Scientist: The target is peptidyl-prolyl cis-trans isomerase, with this sequence: MKVATISTNKGDIRLELFADKAPKTVANFEKLASEGFYDGLKFHRVIEDFMIQTGCPNGTGTGGPGYTFEDEFHPELKHSGPGVLSMANAGPNTNGSQFFITHVKTDWLDGKHSVFGQVIGDSQDVVDSIQQGDVMEKVSVTEE

The starting minibinder is: MSIREEFREELKKRLKNLDEQKLKVLYRMAIYVLEGFLKAKGLSGFSDEVDFEEFKKVLRKHLKDIGLESYADEAVEALRKVVEKRR

Predicted complex (target, then binder):
Amino acid sequence: MKVATISTNKGDIRLELFADKAPKTVANFEKLASEGFYDGLKFHRVIEDFMIQTGCPNGTGTGGPGYTFEDEFHPELKHSGPGVLSMANAGPNTNGSQFFITHVKTDWLDGKHSVFGQVIGDSQDVVDSIQQGDVMEKVSVTEE
Amino acid sequence: MSIREEFREELKKRLKNLDEQKLKVLYRMAIYVLEGFLKAKGLSGFSDEVDFEEFKKVLRKHLKDIGLESYADEAVEALRKVVEKRR
């Protein structure tokens, strides 16, 4: 099982990555994490009772990794509740580095945003504590 | 009733067929965008100095990111009504 650990100033967020069902999206996230791309980036958009968003290298919501890639949808991967890890985008096939983690079910996003993981353990409490301007100090991916 | 509460109620009235979770997210996003918009303009609140056409453009872009752009016009009109009522 591939597990992402996002170490924040509020604690660790632990996420199962769905490498079997979203292999391209997970591979992109893992590559960027291994390069230190996410280290030091802020949660630049946090909306109460909706989601926390991050992964923008310039902290404004307009940045990415210098490339985009196609959407990767799987019928079993839906925005079905809190703790869903999904790609932010600017429309079809514009995935880059930005992602969000849900506070609540956001099922109108199904088929529009590529789900690629979910929060595991008790770390939803950390997700729910994140405020705008909080920092991802380190992002790592391990096999567990 | 606060201006934020009046805005939420006006949204609910105008969009009564919208799912409650979507309505809550639309409201939260609209407040988020408005607060950033006011800060960028040096304004301190939901004042009559808001350029609603400029705000609508900014809000629509943010709502497009989350699949709610079709509600931008109604959200701005709801806000306009609440702000103008208080004049």

All structures and binding outcomes here are computed, not measured.

How would you classify the effect of binder substitutions L15F and I66V on affinity: enhancing, neutral or detrimental?

Colleague: Enhancing, by prediction, so this candidate becomes the baseline. In helix 3, V66 keeps isoleucine's packing against target F50 and its backbone hydrogen bond to target W108. Loop position 15 has no lasting target contact either way, while binder K24 gains a salt bridge to target D49. The smaller valine may fit better, but neither substitution can be credited alone.

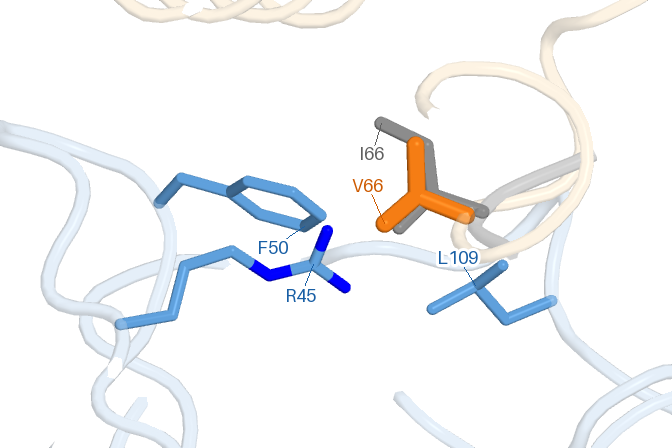
I66V is shown with the old side chain in gray, the new one in orange, and target R45, F50 and L109 in blue. The close-ups each come from a single predicted structure, whose polar contacts are dashed; a bond that most other predictions lack is treated as absent in the text.

Scientist: With Q21E and V25T, does the binder still hold onto the target as well?

Colleague: No, it is predicted to hold on far less well, and no reliable bound arrangement emerges. In the baseline's helix 2, Q21 rests against target V104, and V25 against target F50 and W108. Putting a charge and a hydroxyl beside those nonpolar groups is plausibly costly, though their effects can't be separated.

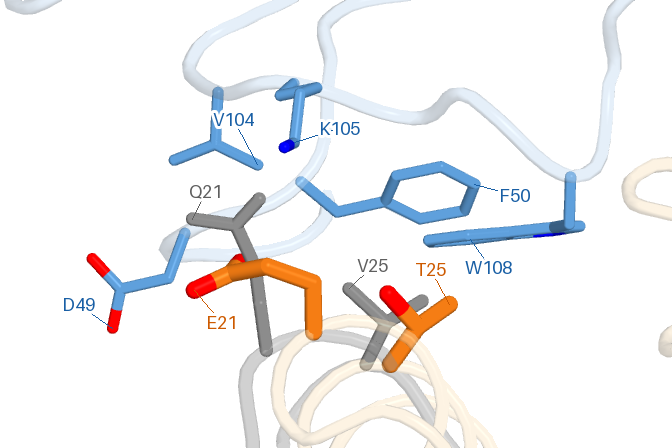
Q21E and V25T are laid onto the earlier pose, near target F50, V104 and W108.

Scientist: Is the R4K candidate worse at binding than the baseline?

Colleague: No, their predicted binding is comparable. Both side chains are positive, and neither makes a persistent target contact from this spot in helix 1. The baseline keeps R4.

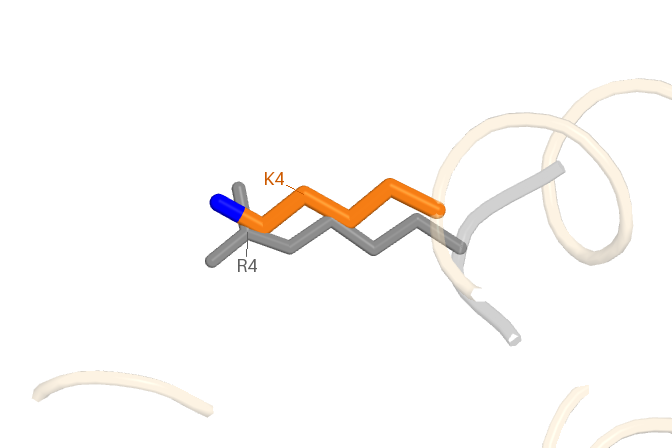
R4K is shown with no target residue close enough to draw.

Scientist: How does Y32V fare against the target?

Colleague: Far worse in the predictions, with no dependable pose. Binder Y32, in helix 2, lies against target R45 and I47. A tyrosine ring offers a broad surface to both arginine and isoleucine, and valine is probably too short to replace it.

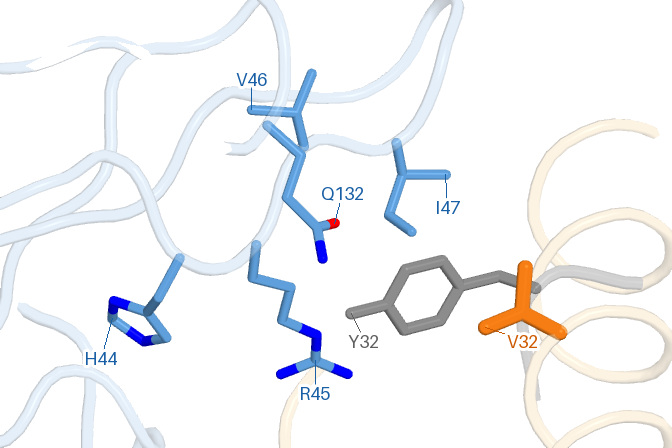
Y32V is shown near target R45, I47 and Q132.

Scientist: What do you predict for complex formation with Y32Q?

Colleague: It is predicted to be strongly disfavoured. Q32 still touches target I47 and forms hydrogen bonds to target Q132 and the V46 backbone, but the packing on R45 goes. Binder M29 also loses target F50, although binder Q21 and R28 add contacts. The new polar bonds apparently can't make up for the ring.

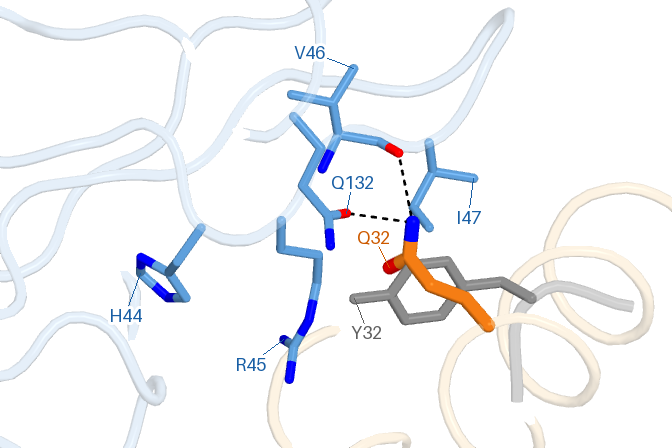
Y32Q is shown with target R45, V46, I47 and Q132.

Scientist: Is the L68S version a better binder than the baseline?

Colleague: No, it is expected to be a much poorer one. L68, in helix 4, sits against target W108, whereas serine makes no stable contact. Binder V66 also comes away from target F50. Despite new contacts from binder M29, Y32 and D65, the result suggests that the tryptophan needs a sizeable nonpolar partner.

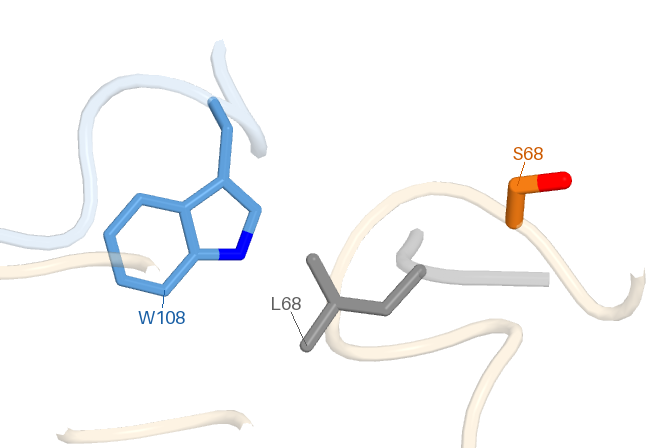
L68S is shown beside target W108.

Scientist: Are R28S and D65I together enhancing, neutral or detrimental?

Colleague: Strongly detrimental to predicted affinity. R28, in helix 2, forms salt bridges with target E48 and D49, and D65, in helix 3, forms one with target R45. These vanish, as does the bridge from binder K24 to D49. What remains is a hydrogen bond from S28 to the E48 backbone, and a backbone hydrogen bond between I65 and target H113. Lost charge pairing is the likely cause, with each substitution's share unknown.

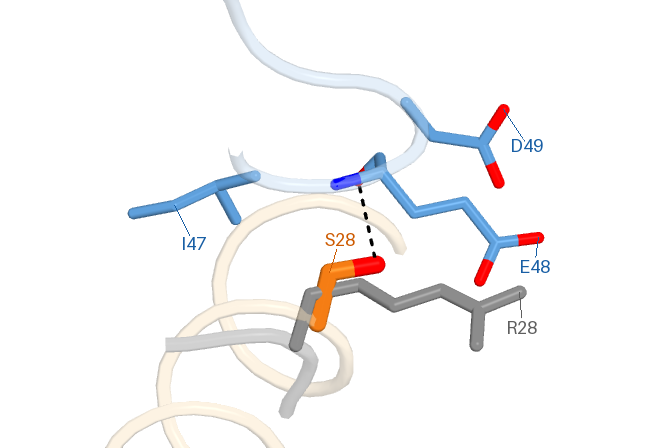
R28S is shown near target I47, E48 and D49.

Scientist: Does a candidate with Y32E and L68F hold on as well as the baseline?

Colleague: No, its modelled hold is weaker. E32 trades tyrosine's packing on target R45 and I47 for a salt bridge to R45, while F68 stays against target W108. Nearby contacts shift too: binder Q21 moves from target V104 to W108, and binder V25 loses W108. This pair alone can't show which substitution is responsible.

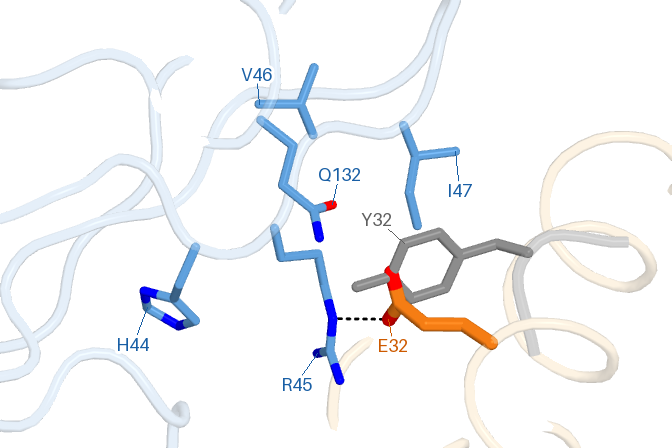
Y32E is shown with target R45, I47 and Q132.

Scientist: Is Y32I worse at binding than the baseline?

Colleague: Yes, it is predicted to be far worse. Isoleucine only grazes target I47 and no longer lies against R45. Binder K24 loses target D49, and binder M29 loses target F50. Being hydrophobic seems insufficient here, so tyrosine's reach and flat shape probably matter.

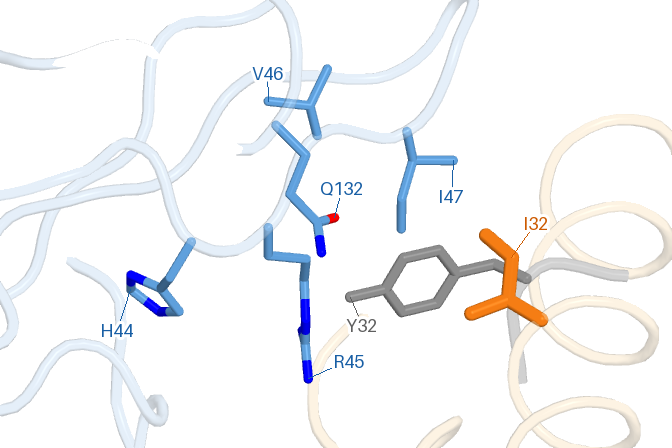
Y32I is shown near target R45, V46 and I47.

Scientist: How does L68F fare on its own?

Colleague: About equally in the predictions, so L68 stays. Phenylalanine covers target W108 as leucine does, and binder Y32 adds a hydrogen bond to the target's H44 backbone. Either large nonpolar residue seems to serve, which points to Y32E as the likely liability in the earlier pair.

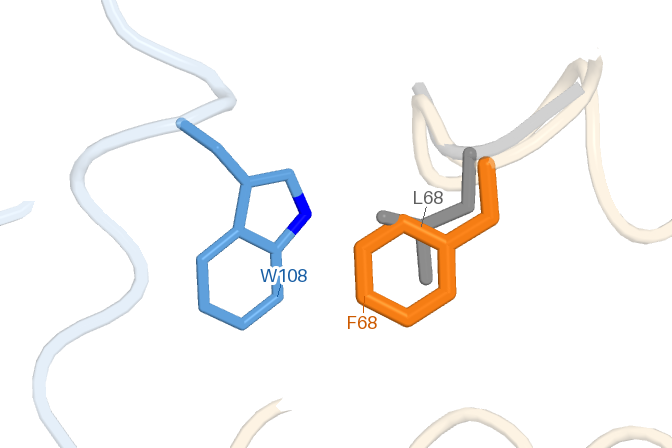
L68F is shown beside target W108.

Scientist: What is the predicted effect of R28Y on complex formation?

Colleague: Complex formation is predicted to be disfavoured. Tyrosine still lies against target E48 and hydrogen-bonds to it, but the salt bridges to E48 and D49 are gone. These adjacent acidic residues appear to prefer a positive partner to a neutral hydrogen-bond donor.

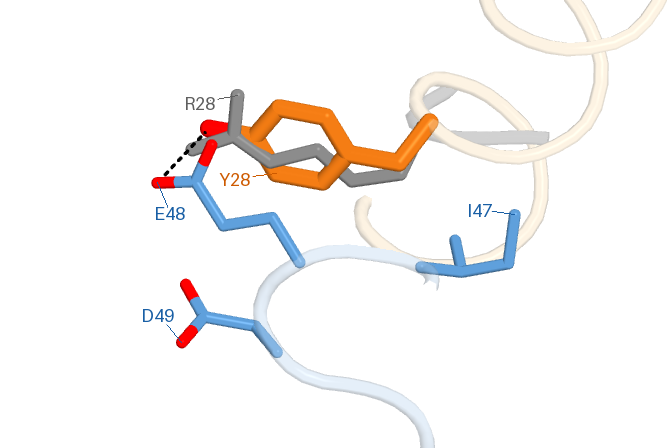
R28Y is shown with target I47, E48 and D49.

Scientist: Does V66L make a better binder than the baseline?

Colleague: No, a far poorer one, as computed. Leucine keeps both the packing against target F50 and the backbone hydrogen bond to target W108, so the contacts don't explain the drop. Valine and isoleucine both branch right next to the backbone, and that shape may suit the site better.

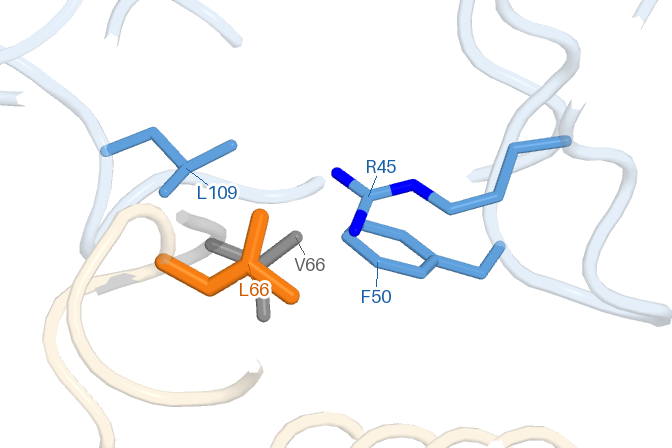
V66L is shown near target R45, F50 and L109.

Scientist: How would you classify the effect of G67V on affinity?

Colleague: It is predicted to be enhancing, and it joins the baseline. The glycine, in the loop between helices 3 and 4, only brushes target W108, L109 and K112. Valine settles against L109 and K112, probably supplying nonpolar surface for the leucine and the hydrocarbon stretch of the lysine.

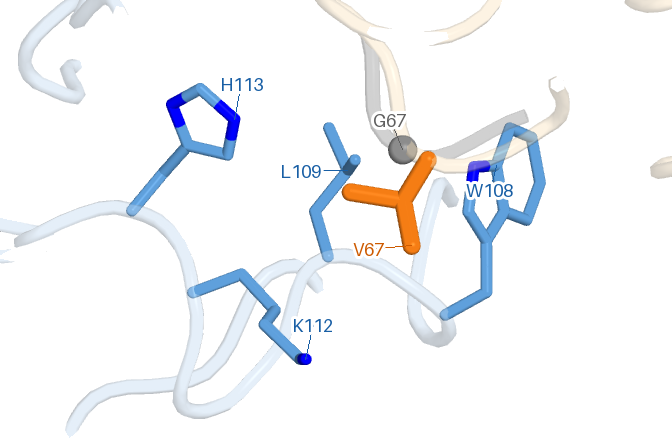
G67V is shown with target W108, L109, K112 and H113.

Scientist: With D65E added, does the binder still hold on as well?

Colleague: Yes, and even better by prediction, so E65 is carried forward. Like aspartate, it has the salt bridge to target R45 and the backbone hydrogen bond to target H113. Binder R28 gains a hydrogen bond to the target's E48 backbone. Glutamate's extra methylene may let the charges meet more comfortably, though the contacts don't establish that.

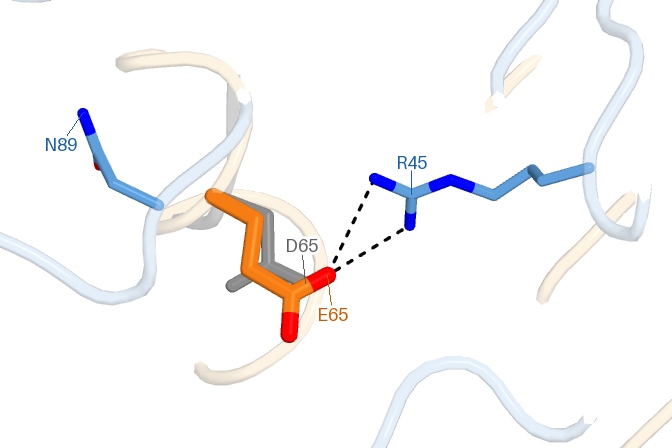
D65E is shown near target R45 and N89.

Scientist: Is F52W worse at binding than this baseline?

Colleague: No, they are modelled as comparable, and F52 is retained. Neither aromatic residue engages the target consistently from this part of helix 3, so the larger ring presumably has little to add.

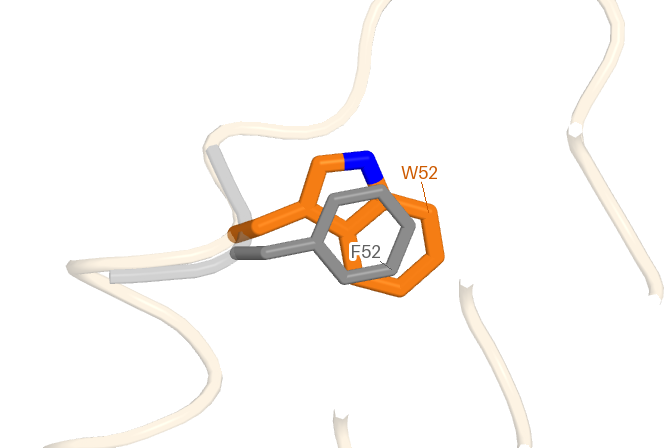
F52W is shown with no target residue near enough to include.

Scientist: How does R4K fare now that the baseline has V67 and E65?

Colleague: Again about equally in predicted binding, so it isn't adopted. Position 4 still has no sustained contact with the target, whether it holds arginine or lysine.

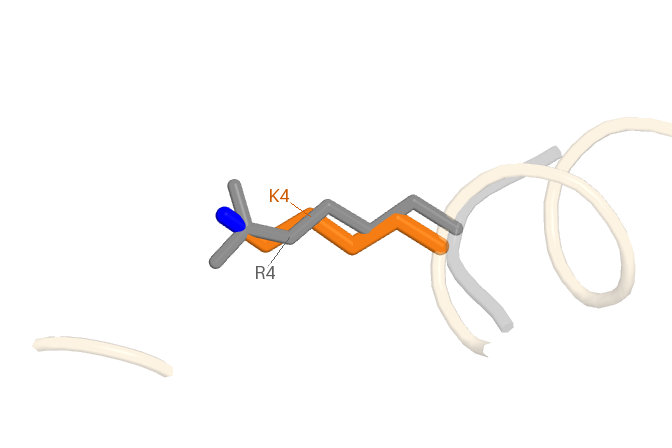
R4K is shown without target residues, as none lies close enough.

Scientist: What do you predict for complex formation with M29R and Y32H?

Colleague: It is expected to be strongly disfavoured, and the baseline stands. M29, in helix 2, lies against target I47 and F50, whereas arginine only skims I47. H32 keeps none of tyrosine's packing on target R45 and I47. Binder V25 also loses F50, and gains such as a salt bridge from binder D19 to target K105 don't compensate. A charge beside a nonpolar patch and a smaller, more polar ring could each contribute.

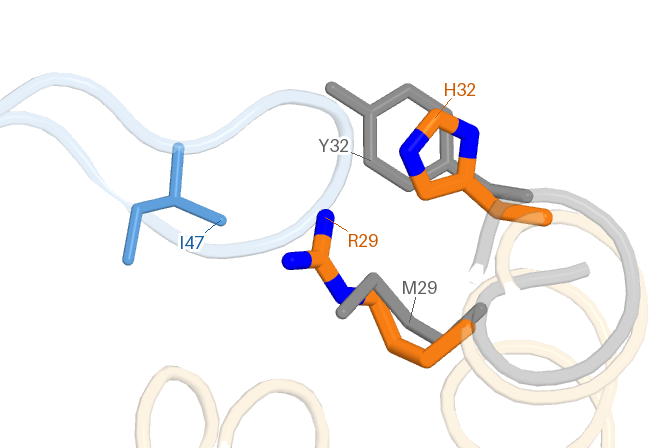
M29R and Y32H are shown near target I47, with the old binder laid onto the new pose.

Scientist: Which design is best overall?

Colleague: The one carrying L15F, D65E, I66V and G67V. It is predicted to bind far better than the start, with a confidently modelled interface. Its sequence is: MSIREEFREELKKRFKNLDEQKLKVLYRMAIYVLEGFLKAKGLSGFSDEVDFEEFKKVLRKHLKEVVLESYADEAVEALRKVVEKRR

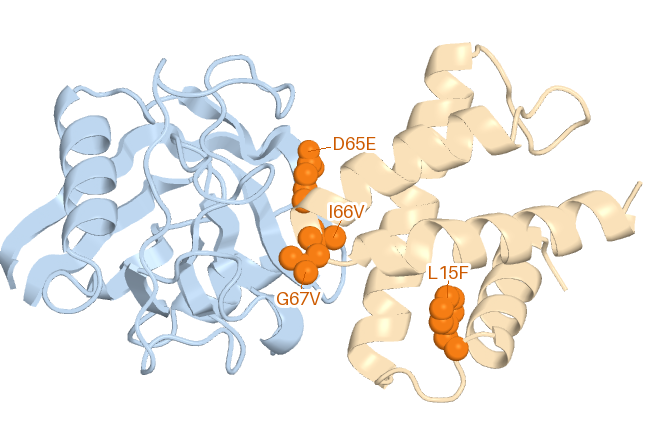
The whole final complex is shown with the target in pale blue, the binder in pale orange, and the L15F, D65E, I66V and G67V side chains as orange spheres.

Scientist: So what does this target want from a binder?

Colleague: The predictions favour close nonpolar packing over target I47, F50, W108 and L109, flanked by matched charges. On binder helix 2, that means tyrosine at 32 against target R45 and I47, and arginine at 28 facing target E48 and D49. Nonpolar V25 and M29 also appear useful, although each is only changed as part of a pair. Binder Q21, K22 and K24 add contacts with target V104, W108 and D49, respectively.

Across binder positions 65 to 68, they favour an acid at 65 for target R45, with glutamate ahead of aspartate. Valine suits 66, against target F50, and 67, against target L109 and K112. Position 68 takes leucine or phenylalanine to cover target W108.

They argue against replacing Y32 with smaller side chains, removing the charge at 28, or putting leucine at 66 or serine at 68. New hydrogen bonds or salt bridges are not predicted to repay lost packing in these candidates, and conservative substitutions away from the interface, at 4 and 52, leave predicted binding about the same.